The target is galactoside O-acetyltransferase.

Target sequence: MNILKRLLKMKGNTPTVVYTSGGFNGKLIGKPDQIGDFSVINYGGDVIIGKNVKIGYGVIIISASTITGTDSSKYIKNPVKIGDNVEIGSNATVLPGVTIGDNATVGAGAVVTEDVPPNSVVVGVPAKVVKWKNKSES

Starting binder sequence: DEIKMDDLAANIVIDIVIEMKLNGGKYDKEKGIKIIKLMIENGKSEREIEFTFGLAFFVAAAGNEELDKKNEKRLDELVEIAKKLLKEYNQ

In silico complex, binder last:
Amino acid sequence: MNILKRLLKMKGNTPTVVYTSGGFNGKLIGKPDQIGDFSVINYGGDVIIGKNVKIGYGVIIISASTITGTDSSKYIKNPVKIGDNVEIGSNATVLPGVTIGDNATVGAGAVVTEDVPPNSVVVGVPAKVVKWKNKSES
Amino acid sequence: DEIKMDDLAANIVIDIVIEMKLNGGKYDKEKGIKIIKLMIENGKSEREIEFTFGLAFFVAAAGNEELDKKNEKRLDELVEIAKKLLKEYNQ
């Protein structure tokens, strides 16, 4: 039995998208139009989500985190900003301080460590631009 | 019964996912035991412990079937450890 089947069995009808401040005082502004099960949005350092954002399953978005160990006095808090018409593929991870530009696509499984330009597609660990989207209108 | 994920559990998921994704999918069992003890001290049940590690391992595998199979074995081991530690803690 794989882990996904175990998780589905344990969750039953319980919603499995987690919104957490992580013990910090940030804010979540906006909401995705779609977000898959098992995704976690940590808004402790602020998360701002634009319009028409679609997020896959198992996506981790982090705006606040303790750096290491048991020393809770050391932490990272940097806003994550997600533009309009963004798509984030399943199992992607977005690190603190990242801005994802309008119309960008984050490929499945990507680890986004730096800003993603508007109208781009990024993939990989760490995520890198692999192509640019064409304008559909002038 | 219903599974709820609080800030502690969510932080644990995030920490494990980041570590595994940045370390080629490797997992430190001794770190896992320390996390289980922390969760038990904070009143987490066996089911909550299983769900938290299961979620972290599922996300970390990111569709990699070989890693997903390894992570299932890791989860089974951690659940058995959690059962033993919960019995000791409740004595």

All structures and binding effects described here, however plausible, were computed rather than measured.

## Mutant 1

Met5Phe/Phe51Tyr/Glu72Asp was predicted to leave binding about as it was. Phe5 lay against the target's Val18, as methionine had. Tyr51 kept the target's Leu7 and Met10 but traded Phe38 for Lys11, and Asp72 formed a salt bridge to its Arg6. Each swap preserved hydrophobic or acidic character, which may explain the tolerance. The starting design remained the parent.

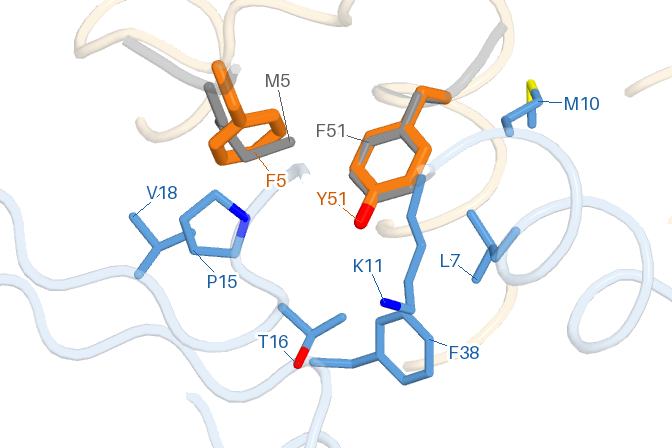
Phe51Tyr and Met5Phe near target Leu7, Met10 and Val18, with old side chains gray, new ones orange and target residues blue. Dashes in these pictures mark polar contacts in a single prediction; the description keeps to bonds found in a majority of the models.

## Mutant 2

The Lys21Leu/Phe51Asp/Phe58Leu mutant was predicted to bind far less tightly than the parent, and could not be placed reliably on the target. In the parent, Lys21 hydrogen-bonded to the target's Thr93 and Asn91 backbone, while both phenylalanines rested on a hydrophobic patch around its Leu7 and Phe38. Leucine cannot make those bonds, and aspartate is costly to bury.

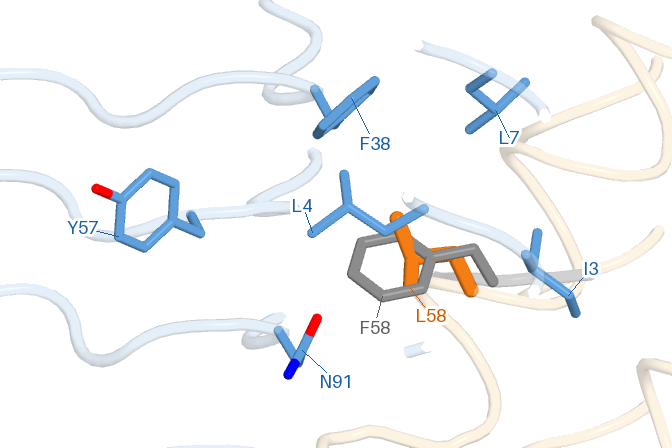
Phe58Leu beside target Leu4, Leu7, Phe38 and Tyr57.

## Mutant 3

Predicted affinity fell sharply with Val13Leu/Lys21Pro/Val59Thr. Leu13 reached the target's Val40, but Thr59 held only Ile60 where valine had also covered Gly58. Pro21 lost all the lysine's contacts and may have distorted the binder's first helix.

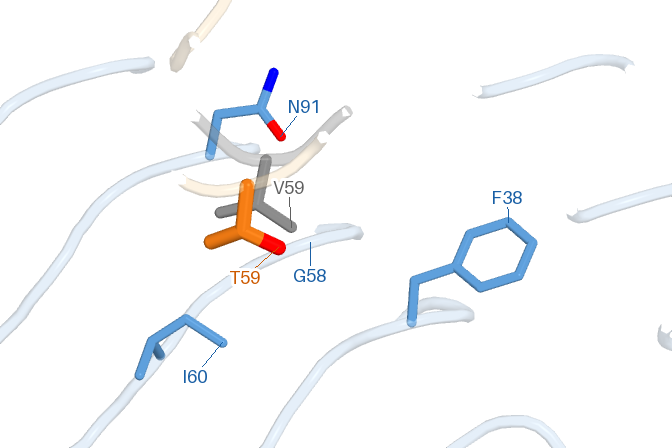
Val59Thr beside target Gly58 and Ile60.

## Mutant 4

Here's what Lys21Met/Phe51Ile/Leu55Lys did to predicted affinity: it lowered it greatly. No dependable bound arrangement emerged. Plausible causes include losing the binder's Lys21 amine, shrinking its Phe51, and putting a charge where Leu55 had met the target's Phe38.

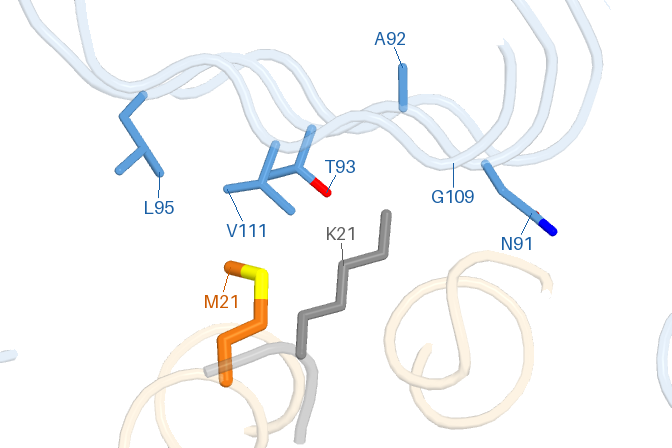
Lys21Met beside target Asn91, Thr93 and Val111.

## Mutant 5

Arg47Asp/Glu72Lys/Asp76Asn weakened predicted binding. Asp47 lost the arginine's hydrogen bond to the target's Met10 backbone, and Lys72 gave up close contact with its Asn2. Asn76 made a hydrogen bond to the target's Arg6 in place of a salt bridge. Stripping acids from around that arginine probably hurt.

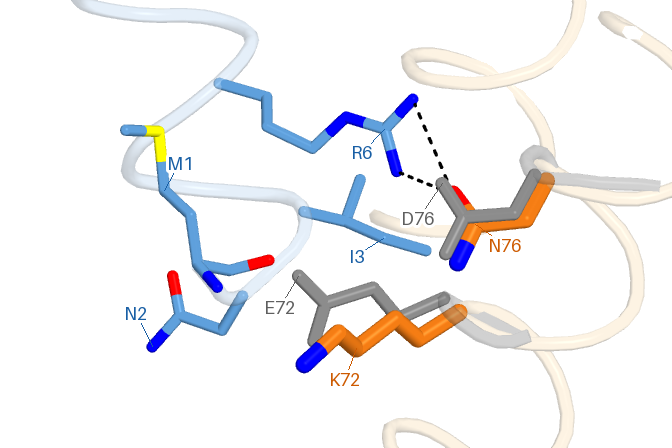
Glu72Lys and Asp76Asn near target Asn2 and Arg6.

## Mutant 6

The Arg47Gln/Phe51Tyr/Phe58Met mutant was expected to bind about as tightly as the parent. Gln47 touched the target's Met10 without the old hydrogen bond, while Tyr51 added one to its Thr16. Met58 lost the target's Tyr57 but still covered Leu4, Leu7 and Phe38, so a flexible hydrophobic side chain seemed adequate there.

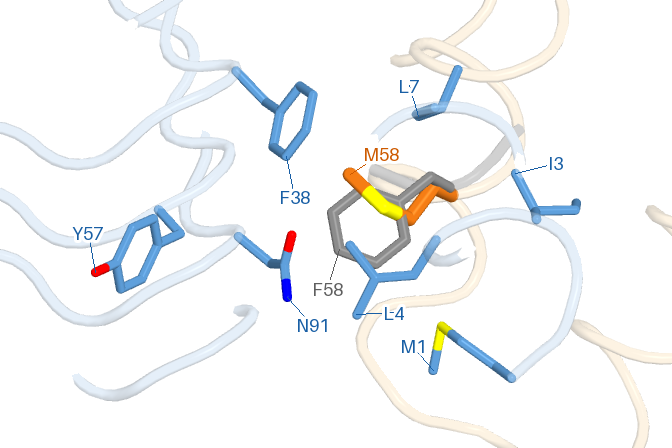
Phe58Met beside target Leu4, Leu7, Phe38 and Tyr57.

## Mutant 7

Predicted affinity was badly compromised by Lys21Glu/Glu50Arg/Asp76Asn. Glu21 kept the bond to the target's Thr93 but lost the one to the Asn91 backbone. The binder's salt bridges from positions 50 and 76 to the target's Arg6 vanished, and Arg50 set a like charge beside it. A new bridge from the binder's Glu72 apparently could not compensate.

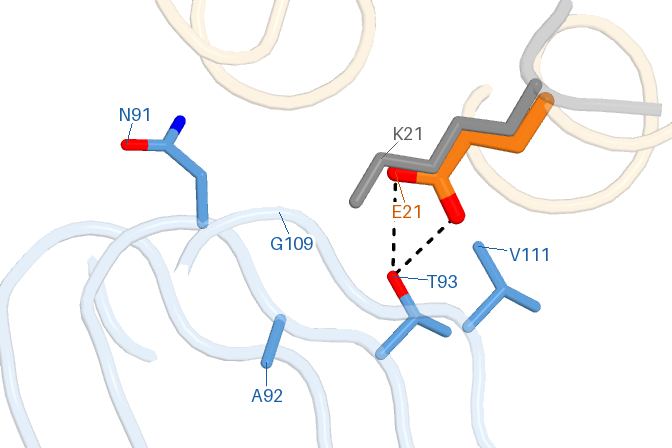
Lys21Glu beside target Asn91, Thr93 and Val111.

## Mutant 8

Here's how Glu2Lys/Met5Phe/Glu50Lys fared: predicted affinity dropped. Lys2 only grazed the target's Thr14, and Phe5 stayed on its Val18. Lys50 still touched the target's Met10 but could not pair with Arg6, making this charge reversal the likeliest cause.

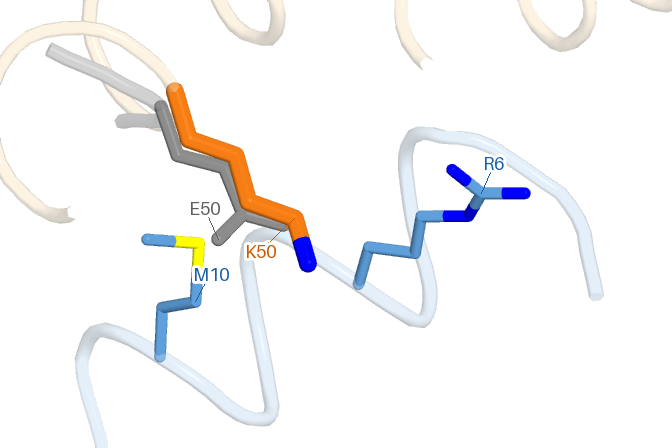
Glu50Lys beside target Arg6 and Met10.

## Mutant 9

Leu55His/Phe58Tyr/Ala62Gly strengthened predicted binding and became the parent. His55 kept the leucine's contact with the target's Phe38 and added a hydrogen bond to its backbone. Tyr58 held the target's Leu4, Leu7 and Phe38 but left Tyr57, and Gly62 largely withdrew from Asn91. The new bond is an attractive explanation, though the three mutations were not separated.

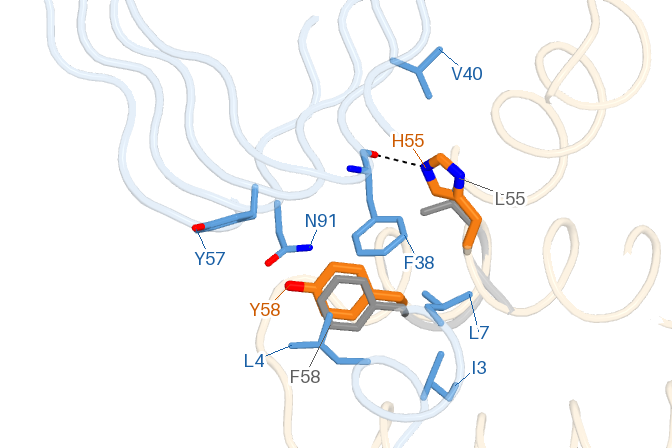
Phe58Tyr and Leu55His near target Leu4, Leu7 and Phe38.

## Mutant 10

The Met5Phe/Ala9Ser/Glu19Thr mutant was predicted to bind more tightly than the parent, and replaced it. Phe5 again sat on the target's Val18, while binder positions 9 and 19 made no lasting contact before or after. The contacts do not explain the gain, and Met5Phe had already appeared in mutants that did not improve.

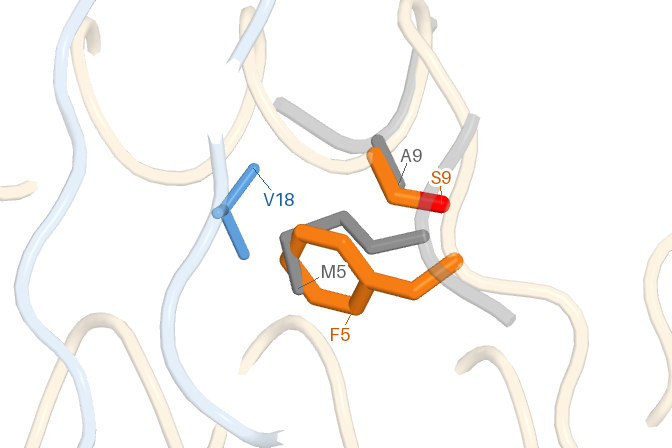
Met5Phe and Ala9Ser, shown with target Val18.

## Mutant 11

Predicted affinity was essentially unaltered by Leu38Phe/Arg74Leu/Tyr89His. None of these binder positions engaged the target with either side chain. Elsewhere, the binder's Tyr58 reached the target's Ile3 and its Glu72 paired with Arg6, without evident benefit. The parent stayed.

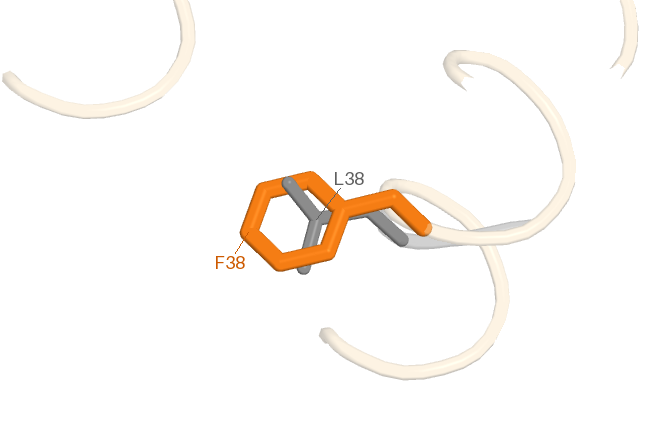
Leu38Phe in the binder, with no target residue near enough to draw.

## Mutant 12

Here's what Phe57Tyr/Glu72Gln/Asp76Glu did: it cut predicted affinity severely. The binder's ring at 57 still only brushed the target's Ile3, and Gln72 kept the glutamate's contacts with Asn2 and Ile3 but not its charge. Glu76 lost the salt bridge to the target's Arg6 despite being acidic, suggesting that side-chain length matters there.

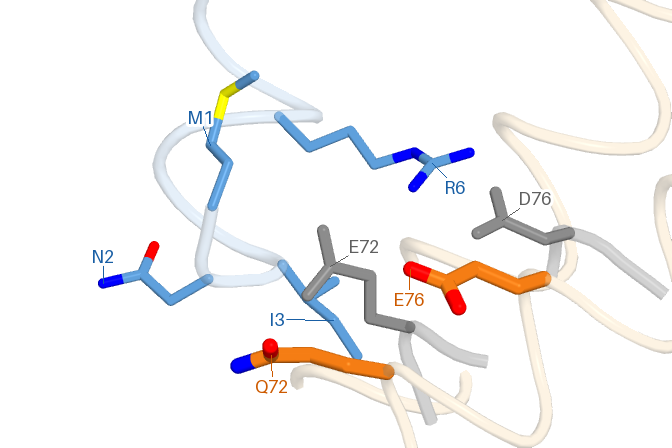
Glu72Gln and Asp76Glu near target Asn2, Ile3 and Arg6.

## Mutant 13

Phe57Tyr/Glu72Ile/Leu75Ala greatly weakened predicted binding. Tyr57 remained marginal, and Ile72 still touched the target's Asn2 and Ile3, but Ala75 no longer reached Arg6. That arginine thus lost both a hydrophobic neighbor and a nearby acid, which may account for the drop.

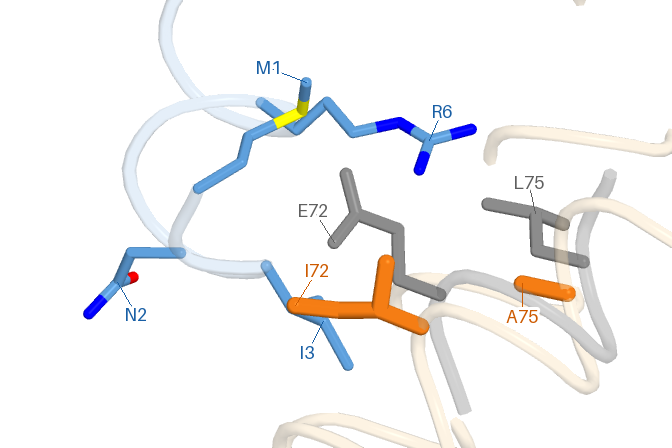
Glu72Ile and Leu75Ala near target Asn2, Ile3 and Arg6.

## Mutant 14

The Met20Ile/His55Leu/Tyr58Phe mutant was predicted to bind less tightly than the parent. Binder position 20 stayed off the interface. Restoring Leu55 removed the hydrogen bond to the target's Phe38 backbone, and Phe58 kept Leu4 and Leu7 but slipped off Phe38. This supported the value of the binder's His55 and Tyr58, without telling them apart.

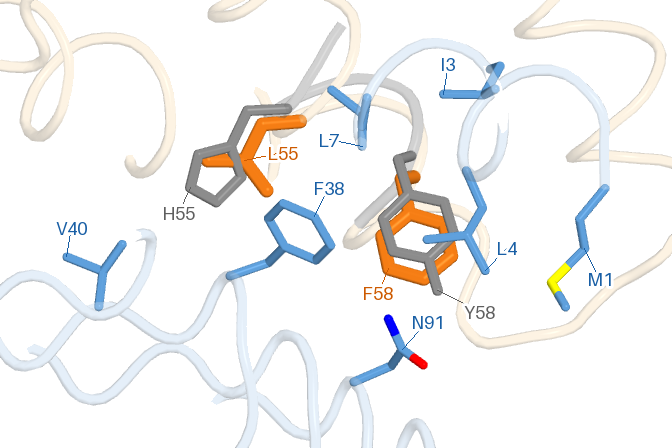
Tyr58Phe and His55Leu near target Leu4, Leu7 and Phe38.

## Mutant 15

Predicted affinity declined with Val17Arg/Lys21Met/Glu72Gln. Where valine had only skimmed the target's Ile60, Arg17 lay against it and took over the lysine's hydrogen bonds to Asn91 and Thr93. Met21 rested on the target's Thr93 and Val111, and Gln72 kept its neighbors. The lost charge at 72, or the disappearance of the binder's His55 hydrogen bond, may have outweighed that handover.

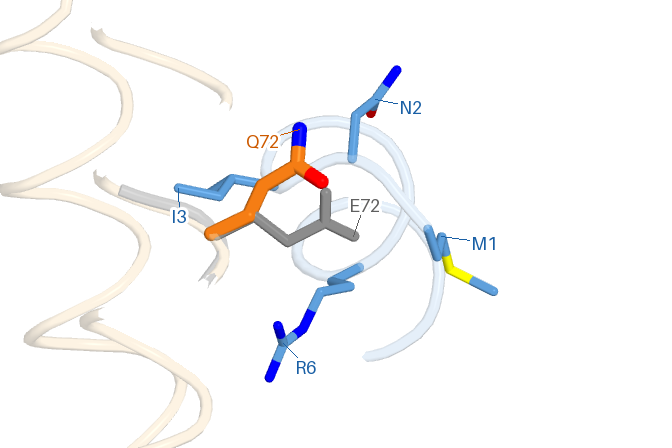
Glu72Gln near target Asn2, Ile3 and Arg6.

## Mutant 16

Here's what Glu48Asp/Asn71Tyr/Arg74Leu did to predicted affinity: it raised it, making this the new parent. Binder positions 48 and 74 stayed clear of the target, and Tyr71, like the asparagine, merely grazed its Ile3. Nearby, the binder's Asp68 gained contact with Ile3 and its Glu72 bridged to Arg6. The effect may have been indirect, though that bridge had appeared before without a gain.

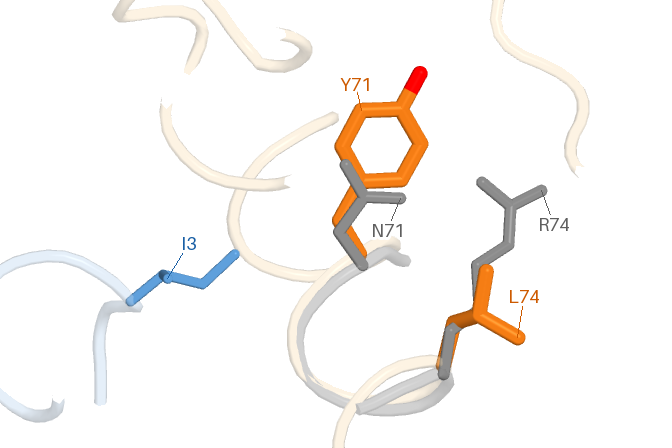
Asn71Tyr and Arg74Leu, shown with target Ile3.

## Mutant 17

Ile3Leu/Asp7Glu/Glu72Ile weakened predicted binding by a wide margin. The binder's Leu3 shifted from the target's Thr14 to Lys11, and the longer Glu7 lost the aspartate's hydrogen bond to Thr20. Ile72 kept the target's Asn2 and Ile3 but gave up Met1 and the Arg6 salt bridge. Both lost polar interactions probably contributed.

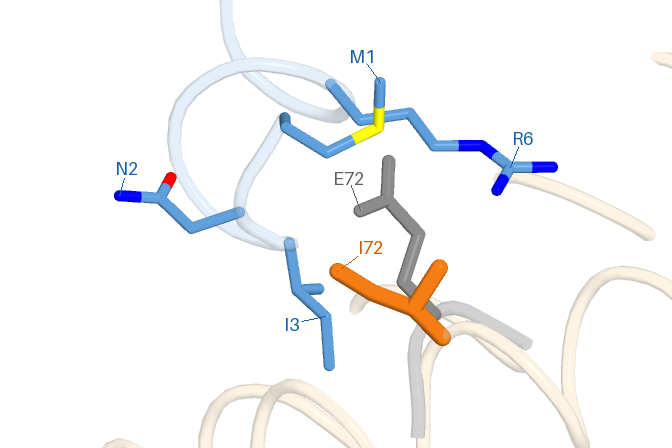
Glu72Ile near target Met1, Asn2, Ile3 and Arg6.

## Mutant 18

The Lys21Arg/Asp68Gly/Glu72His mutant was expected to bind less tightly than the parent. Arg21 kept the lysine's hydrogen bonds and added others to the backbone of the target's Gly58 and Ala92. However, Gly68 lost the aspartate's bond to the target's Ile3 backbone, and His72 offered Arg6 a hydrogen bond rather than a salt bridge. Those losses seemingly outweighed the additions.

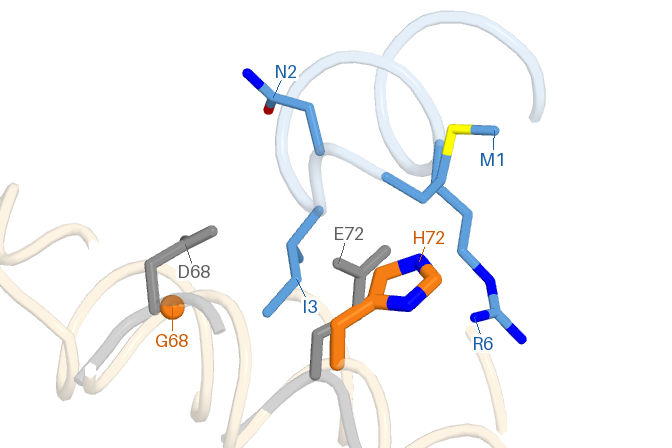
Glu72His and Asp68Gly near target Ile3 and Arg6.

## What the predictions favor

The best design was mutant 16, with a confidently modelled interface and far better predicted binding than the start. It carried Met5Phe/Ala9Ser/Glu19Thr/Glu48Asp/Leu55His/Phe58Tyr/Ala62Gly/Asn71Tyr/Arg74Leu.

Final binder sequence: DEIKFDDLSANIVIDIVITMKLNGGKYDKEKGIKIIKLMIENGKSERDIEFTFGHAFYVAAGGNEELDKKYEKLLDELVEIAKKLLKEYNQ

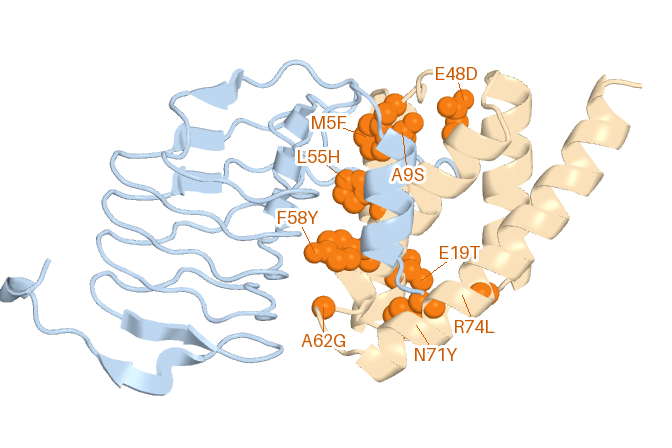
The final complex, with the target pale blue, the binder pale orange and side chains that differ from the start as orange spheres.

Since the mutations came in groups, single-position preferences are inferences. The clearest is for acids around the target's Arg6: the predictions favor Glu50, Glu72 and Asp76 on the binder, with Leu75 alongside. Aspartate was tolerated at 72, but every mutant that removed one of these charges did worse, as did the one with Glu76.

The target's hydrophobic patch of Leu4, Leu7, Met10 and Phe38 favors phenylalanine or tyrosine at binder position 51 and a large side chain at 58, where tyrosine featured in the best design. His55 beside them supplies both packing and a backbone hydrogen bond.

Along the binder's first helix, the predictions favor Lys21 as a donor to the target's Asn91 and Thr93, and the short Asp7 for its Thr20. Binder Ile14 and Ile18, never varied, cover the target's Ile62, while Phe5 and Val59 cover Val18 and Ile60.

The changes to avoid are positive charge facing the target's Arg6, charged residues in the hydrophobic patch, and proline or other side chains unable to donate hydrogen bonds at binder position 21.